A proline lodged in a strand, where prolines are uncommon, is the landmark of this site on the bacterial large ribosomal subunit protein uL23. Around it lie isoleucines, a methionine and a phenylalanine, with acidic residues farther out.

The target sequence: MDLDQVIIKPVITEKSTLIRDKQNKYVFIVDKKADKISIYKAIKNMFNVSPLKINVINVGGKLKRVRYKYGFTSSFKKAVITLKKGDKIAIFEGV

The starting design, an 89-residue minibinder: GPEEMLRALFRATADLPPDELAYVLRLAGIPAPRSVSAAEFRRAVEERFERIMREARGPLDMARRLAELTFLLYRGAPRARLERARREQ

Folding the sequences together gives this model.
């Protein structure tokens, strides 16, 4: 897996903004096949920072009812990246 | 603010030639010809930022849309460099 395919998009919510401001933690959606090592390398390569900690959360699809039908929502993988004090990811500085 | 996001982006893309700048725009979903000058690149990005700020449905929506666009543009630079390296092999 190429490193530029590991990180899919940033997660921007009220909760993710709060933990970024208070705990220097950054949340991304990542490829379902990504592991901690590949996520670490992708963050370091893309943003030139070395994460202190990476937590991975697998979010499974949920059974959902729409107009007398059932279906699953998409599953995805989240990564919570903890950076050391002084390190920042620039794309979030506009928030 | 948005000015800091733009400054970081333009710094990260400062070394790209016109065809790679155009490629970065297209990867981010901004229509572009085969090449663009640095000035054209900045104008295209600033216009899209301005549109997002004008059309967003609140501060969180604006923040999310600006961050997502900036991430795609930021990721585009290393992809352009990788594409150039492949062509040179």
């Amino acid at each position: 897996m190429d490193l530029d395919q590991v990180i899919i998009k940033p997660v921007i919510t009220e909760k993710s903004t709060l933990i970024r401001d208070k705990q220097n933690k950054y949340v991304f959606i990542v490829d379902k096949k990504a592991d901690k090592i590949s996520i670490y390398k992708a963050i370091k390569n893309m943003f030139n920072v070395s994460p202190l900690k990476i937590n991975v959360i697998n979010v499974g699809g949920k059974l959902k009812r729409v107009r007398y039908k059932y279906g699953f929502t998409s599953s995805f993988k989240k990564a919570v990246i903890t950076l050391k004090k002084g390190d920042k990811i620039a794309i979030f500085e506009g928030v | 603010g948005p000015e800091e996001m733009l400054r970081a982006l333009f710094r990260a893309t400062a070394d790209l030639p016109p065809d790679e700048l155009a490629y970065v725009l297209r990867l981010a979903g901004i229509p572009a010809p085969r090449s663009v000058s640095a000035a054209e690149f900045r104008r295209a990005v600033e216009e899209r930022f301005e549109r997002i700020m004008r059309e967003a449905r609140g501060p969180l929506d604006m923040a999310r849309r600006l961050a997502e666009l900036t991430f795609l543009l930021y990721r585009g630079a290393p992809r352009a460099r990788l594409e150039r390296a492949r062509r040179e092999q």

Every structure here is predicted, and every effect reflects a model's rating of the interface rather than a measurement.

The binder lays its fourth helix across that proline, target Pro10, while its N-terminus meets the target's C-terminal loop. Each trial makes one or two swaps in the incumbent, the best design so far, and is compared with it.

## Trial 1: F71G

Binder Phe71, midway along helix 4, touches target Ile7, Ile8, Lys9, Pro10, Met46, Phe47 and Ile91. F71G removes its side chain. Computed binding goes down sharply, and the starting design stays. The model can no longer place the binder with confidence. Glycine probably leaves a hydrophobic hollow unfilled, and its flexibility may also weaken the helix.

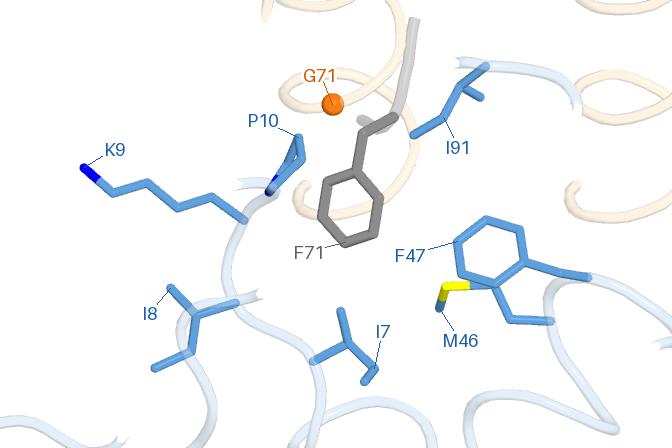
F71G among target Ile7, Pro10, Met46, Phe47 and Ile91, with the old residue in gray, the new in orange and the target's in blue. Dashes in these pictures mark polar contacts in a single prediction; the text counts only contacts that most of the models share.

## Trial 2: A63L

A63L enlarges binder Ala63, a helix 4 residue resting against target Val95. Predicted binding is essentially unchanged, and the swap is not kept. Leucine still meets Val95, and a few contacts form elsewhere, but binder Leu60 leaves target Ile12. The extra bulk seems to redistribute the packing without improving it.

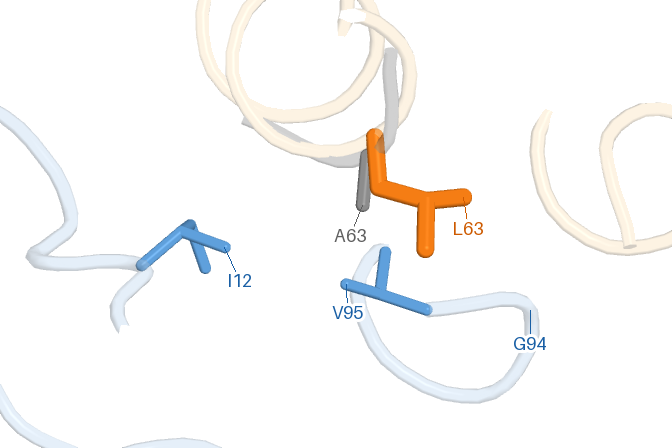
A63L beside target Ile12, Gly94 and Val95.

## Trial 3: F71D

F71D puts a short, acidic side chain where the binder's ring sits among target Pro10, Met46 and Ile91. The variant is far less likely to bind, by the model, and is discarded. No reliable pose emerges. Burying a carboxylate means stripping away its water, a cost these largely nonpolar surroundings probably cannot repay.

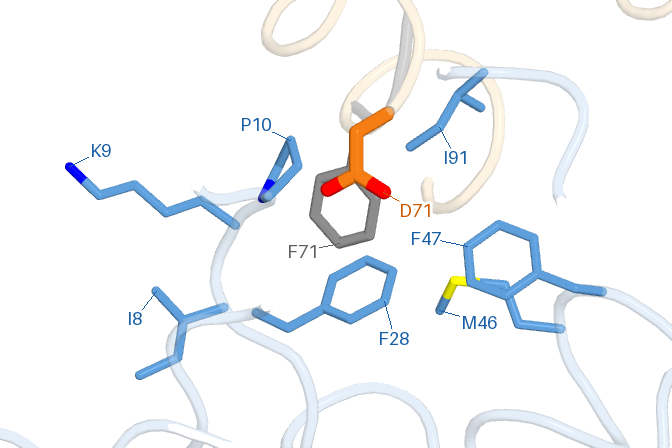
F71D laid onto the earlier design's pose, near target Pro10, Phe28, Met46, Phe47 and Ile91.

## Trial 4: T70S

Binder Thr70, on helix 4, leans on target Ile91, and T70S removes its methyl group while keeping the hydroxyl. Computed binding goes up, making this the new incumbent. Serine touches the same isoleucine, so the contacts do not explain the gain. One possibility is that an unbranched side chain fits the helix more comfortably than a beta-branched one.

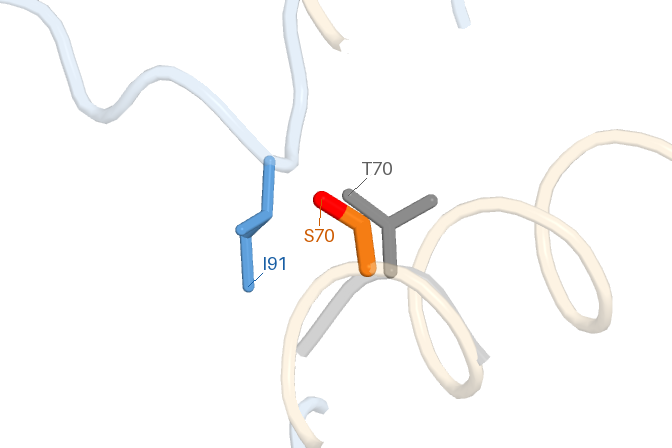
T70S next to target Ile91.

## Trial 5: A44E

A44E adds a negative charge on binder helix 3, where Ala44 has no lasting contact with the target. Computed binding holds about level, and the incumbent stands. The glutamate finds no partner on the target either, presumably because it lies too far from the interface.

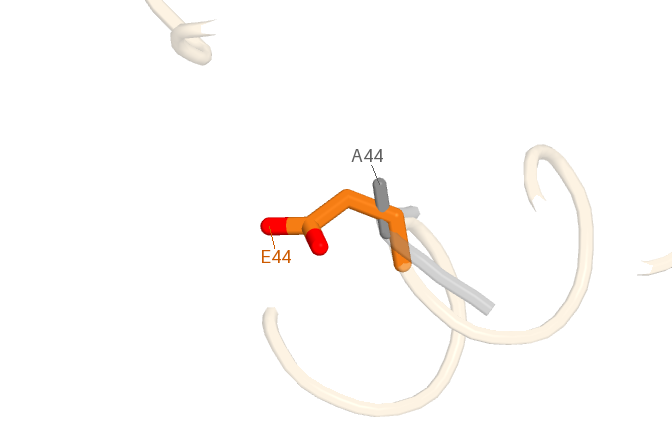
A44E, with no target residue near enough to draw.

## Trial 6: E4L and L60V

E4L replaces binder Glu4, on helix 1 near the similarly charged target Glu93. L60V shortens binder Leu60, which touches target Ile12 and Thr13 from helix 4. Together they leave predicted binding about the same, and neither is retained.

Leu4 now rests against target Glu93, while Val60 meets target Thr13 and Glu14. Binder Arg75 also gains a hydrogen bond to the backbone of target Ile7. Relief of charge repulsion could be offsetting the lost Ile12 contact, or both swaps could simply be neutral.

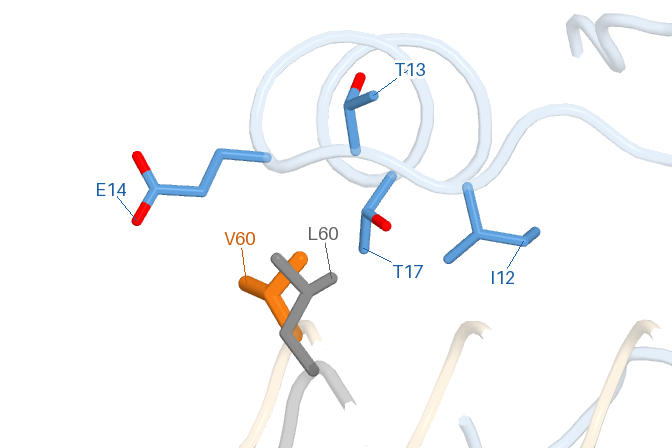
L60V near target Ile12, Thr13, Glu14 and Thr17.

## Trial 7: A63L and R86K

A63L returns at the position facing target Val95, now with R86K, which replaces a helix 4 arginine salt-bridged to target Asp2. The pair underperforms in silico and is dropped.

Leu63 turns to target Ile12, Lys86 makes no stable contact, and binder Arg79 loses its hydrogen bond to the backbone of target Asp4. Lysine keeps the charge but lacks arginine's reach and forked hydrogen-bonding group. Since A63L alone is neutral, R86K is the likelier cause, although that comparison predates T70S.

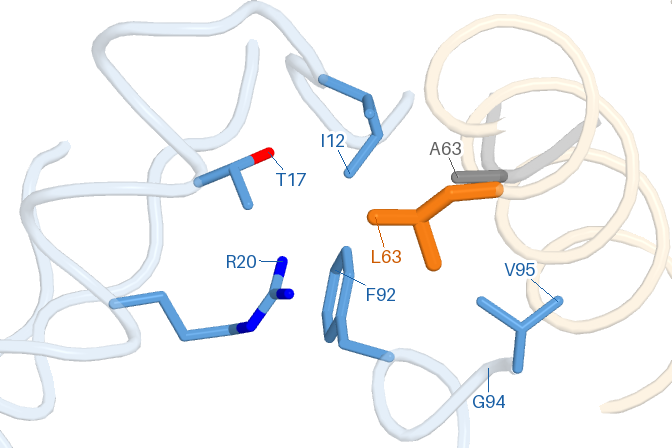
A63L surrounded by target Ile12, Phe92, Gly94 and Val95.

## Trial 8: G76A

Binder Gly76 lies within helix 4 without engaging the target, and G76A gives it a methyl group. Predicted binding is reduced, so glycine stays. Alanine does not engage the target either, yet the salt bridge from binder Arg86 to target Asp2 disappears. Alanine usually stabilizes helices, but here it may shift the far end of this one. The local contacts offer no explanation.

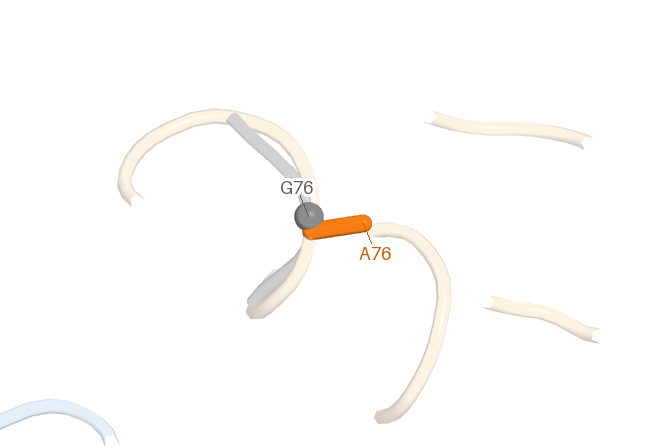
G76A, with no target residue within drawing distance.

## Trial 9: F71R

F71R substitutes a long, positive side chain for the binder ring that contacts target Ile7 through Pro10, Met46 and Ile91. Computed binding falls steeply, and the incumbent is unchanged. The model finds no convincing arrangement of the two proteins. With glycine, aspartate and arginine all faring badly, the position appears to need both bulk and nonpolar character.

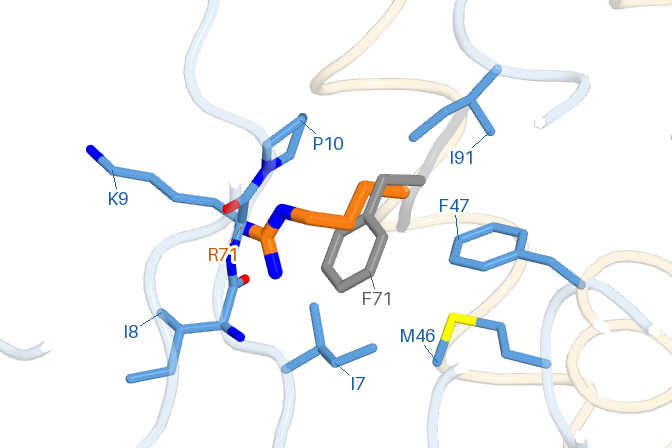
F71R laid onto the earlier design's pose, amid target Ile7, Pro10, Met46, Phe47 and Ile91.

## Trial 10: R75H

One helical turn along, binder Arg75 lies against target Met46. R75H exchanges it for a compact ring. By the model, this variant is much less likely to bind, and it is set aside.

Histidine keeps the Met46 contact, touches target Asp4 and hydrogen-bonds to its backbone, so the contacts alone do not account for the drop. Being mostly uncharged, histidine may forfeit arginine's attraction to the acidic N-terminal stretch of the target. Additional contacts need not mean a better interface.

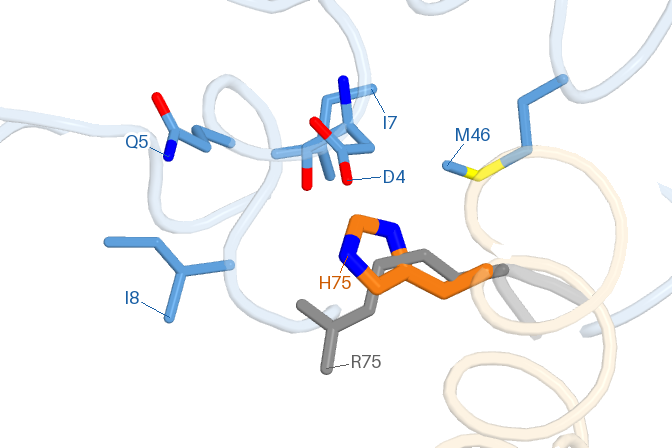
R75H with target Asp4, Gln5, Ile7, Ile8 and Met46.

## Trial 11: L60H

L60H places a polar ring where binder Leu60 meets target Ile12 and Thr13. Predicted binding is greatly reduced, and leucine remains. Histidine gives up both partners and only grazes target Glu14. Because valine is tolerated here, at least alongside E4L, this target loop seems to prefer an aliphatic neighbor.

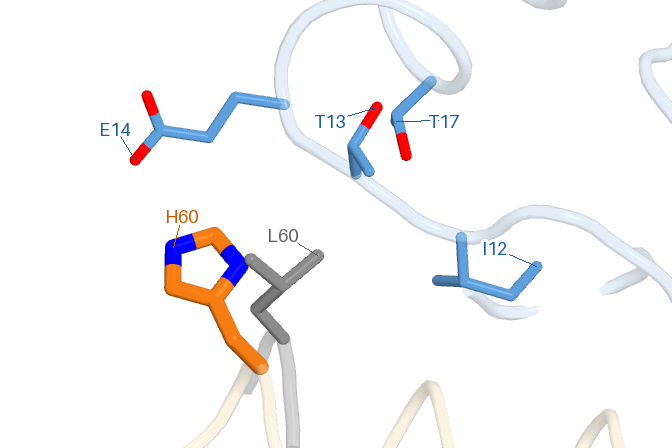
L60H beside target Ile12, Thr13, Glu14 and Thr17.

## Trial 12: M53R and E68W

M53R changes binder Met53, a helix 3 residue with no regular target partner. E68W changes binder Glu68, which touches target Pro10 from helix 4. The variant outperforms the incumbent in silico, and both swaps are carried forward.

Arg53 hydrogen-bonds to the backbone of target Gly94, and Trp68 covers target Lys9 and Pro10. Binder Arg64 also gains a hydrogen bond to the backbone of target Ile12, while Arg79 loses its own to target Asp4. An indole plausibly suits the proline ring and the lysine's hydrocarbon stem, but either swap could be responsible.

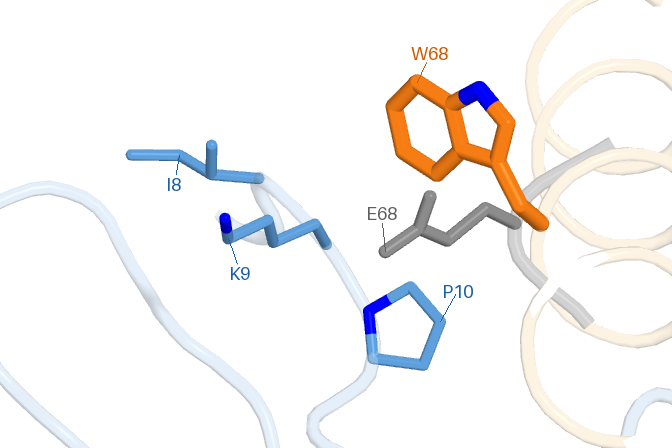
E68W against target Ile8, Lys9 and Pro10.

## Trial 13: L60F and R64L

L60F enlarges binder Leu60, now touching target Thr13. R64L replaces binder Arg64, which both lies against target Ile12 and bonds to its backbone. Computed binding goes down a long way, and both swaps are rejected. The pose is too uncertain to show new contacts. Leucine's side chain cannot make that hydrogen bond, and phenylalanine may crowd the loop, but the two effects cannot be separated.

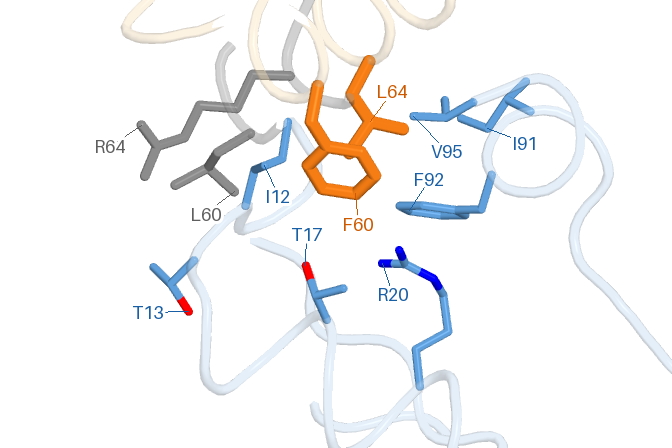
R64L and L60F near target Ile12, Thr13, Thr17 and Phe92.

## Trial 14: P78L

Binder Pro78, in the later part of helix 4, only brushes target Asn45. P78L gives it a longer hydrophobic side chain. Predicted binding is greatly improved, and the variant becomes the incumbent.

Leu78 reaches target Leu3, Asp4, Asn45 and Met46, spanning two helical segments. Binder Arg75 and Leu82 also settle against Asp4, although some contacts lapse, including that of binder Trp68 with target Pro10. Leucine probably fills a patch that proline leaves open, and it restores a backbone NH that may steady the helix.

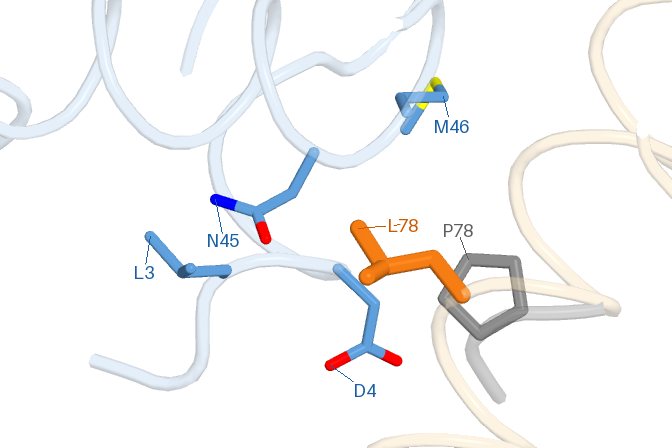
P78L among target Leu3, Asp4, Asn45 and Met46.

## Trial 15: M62F and A63P

Early in helix 4, binder Met62 touches target Val95, and Ala63 now touches target Ile12. M62F and A63P change both. Computed binding hardly moves, so the incumbent is retained. Phe62 just skims target Gly94, while Pro63 takes over the Val95 contact. Proline may be tolerated because it disrupts less near the start of a helix.

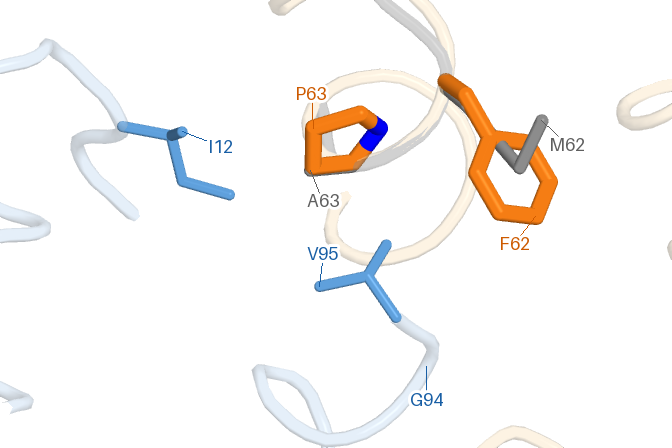
A63P and M62F with target Ile12, Gly94 and Val95.

## Trial 16: S70N

S70N replaces binder Ser70, still against target Ile91, with a larger polar residue. The model finds the variant about as likely to bind, and serine stays. Asparagine keeps the Ile91 contact. Among changes elsewhere, binder Glu4 gains a salt bridge to target Lys88, and binder Gly1 loses its backbone hydrogen bond to target Glu93. Like serine, asparagine lacks a beta branch, which fits the idea that branching is threonine's drawback.

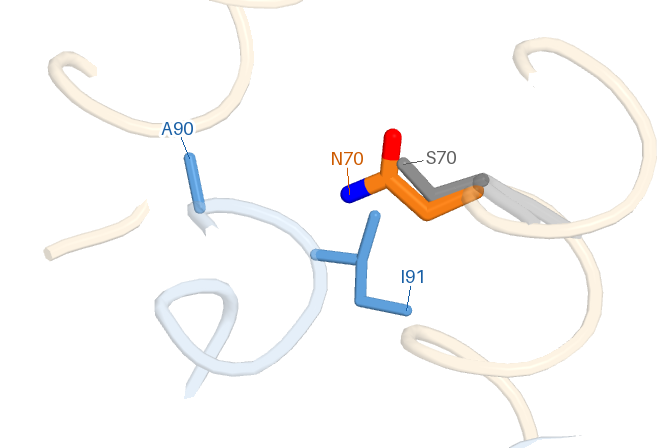
S70N beside target Ala90 and Ile91.

## The resulting design

The best design is the incumbent from trial 14, carrying T70S, M53R, E68W and P78L. Its predicted binding is far better than that of the start, and its interface is modelled with confidence.

Its sequence: GPEEMLRALFRATADLPPDELAYVLRLAGIPAPRSVSAAEFRRAVEERFERIRREARGPLDMARRLAWLSFLLYRGALRARLERARREQ

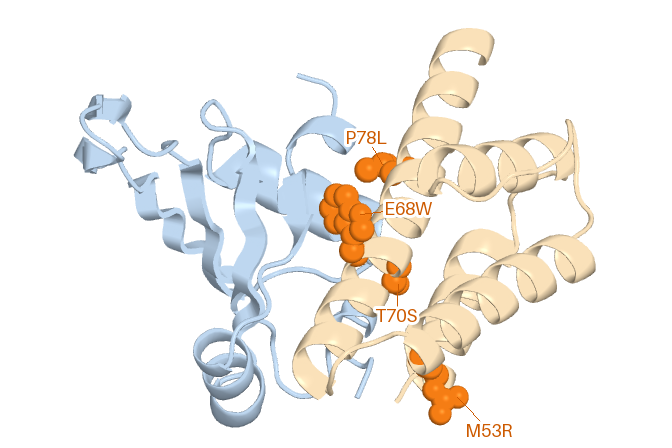
The whole final complex, with the target in pale blue, the binder in pale orange and side chains that differ from the start as orange spheres.

The predictions favor a long helix with two hydrophobic anchors. Binder Phe71 fills the patch around target Pro10, Met46 and Ile91, supported by binder Tyr74, while Leu78 joins the target's Leu3 and Met46 regions. Beside the phenylalanine, position 70 does best with a small polar residue lacking a beta branch.

Toward the target's Ile12 loop, the model favors an aliphatic residue at binder position 60 and probably a backbone-bonding arginine at 64. Trp68 and Arg53 are supported only as a pair, and only the tryptophan keeps a steady contact in the final complex, with target Lys9. At the other end, binder Arg75, Arg79 and Arg86 supply long, positive side chains for target Asp4 and Asp2. Binder positions 44, 62 and 63 appear more permissive.

The predictions argue against glycine or a charge at 71, histidine at 60 or 75, proline at 78 and alanine at 76, as well as L60F combined with R64L and, less certainly, lysine at 86.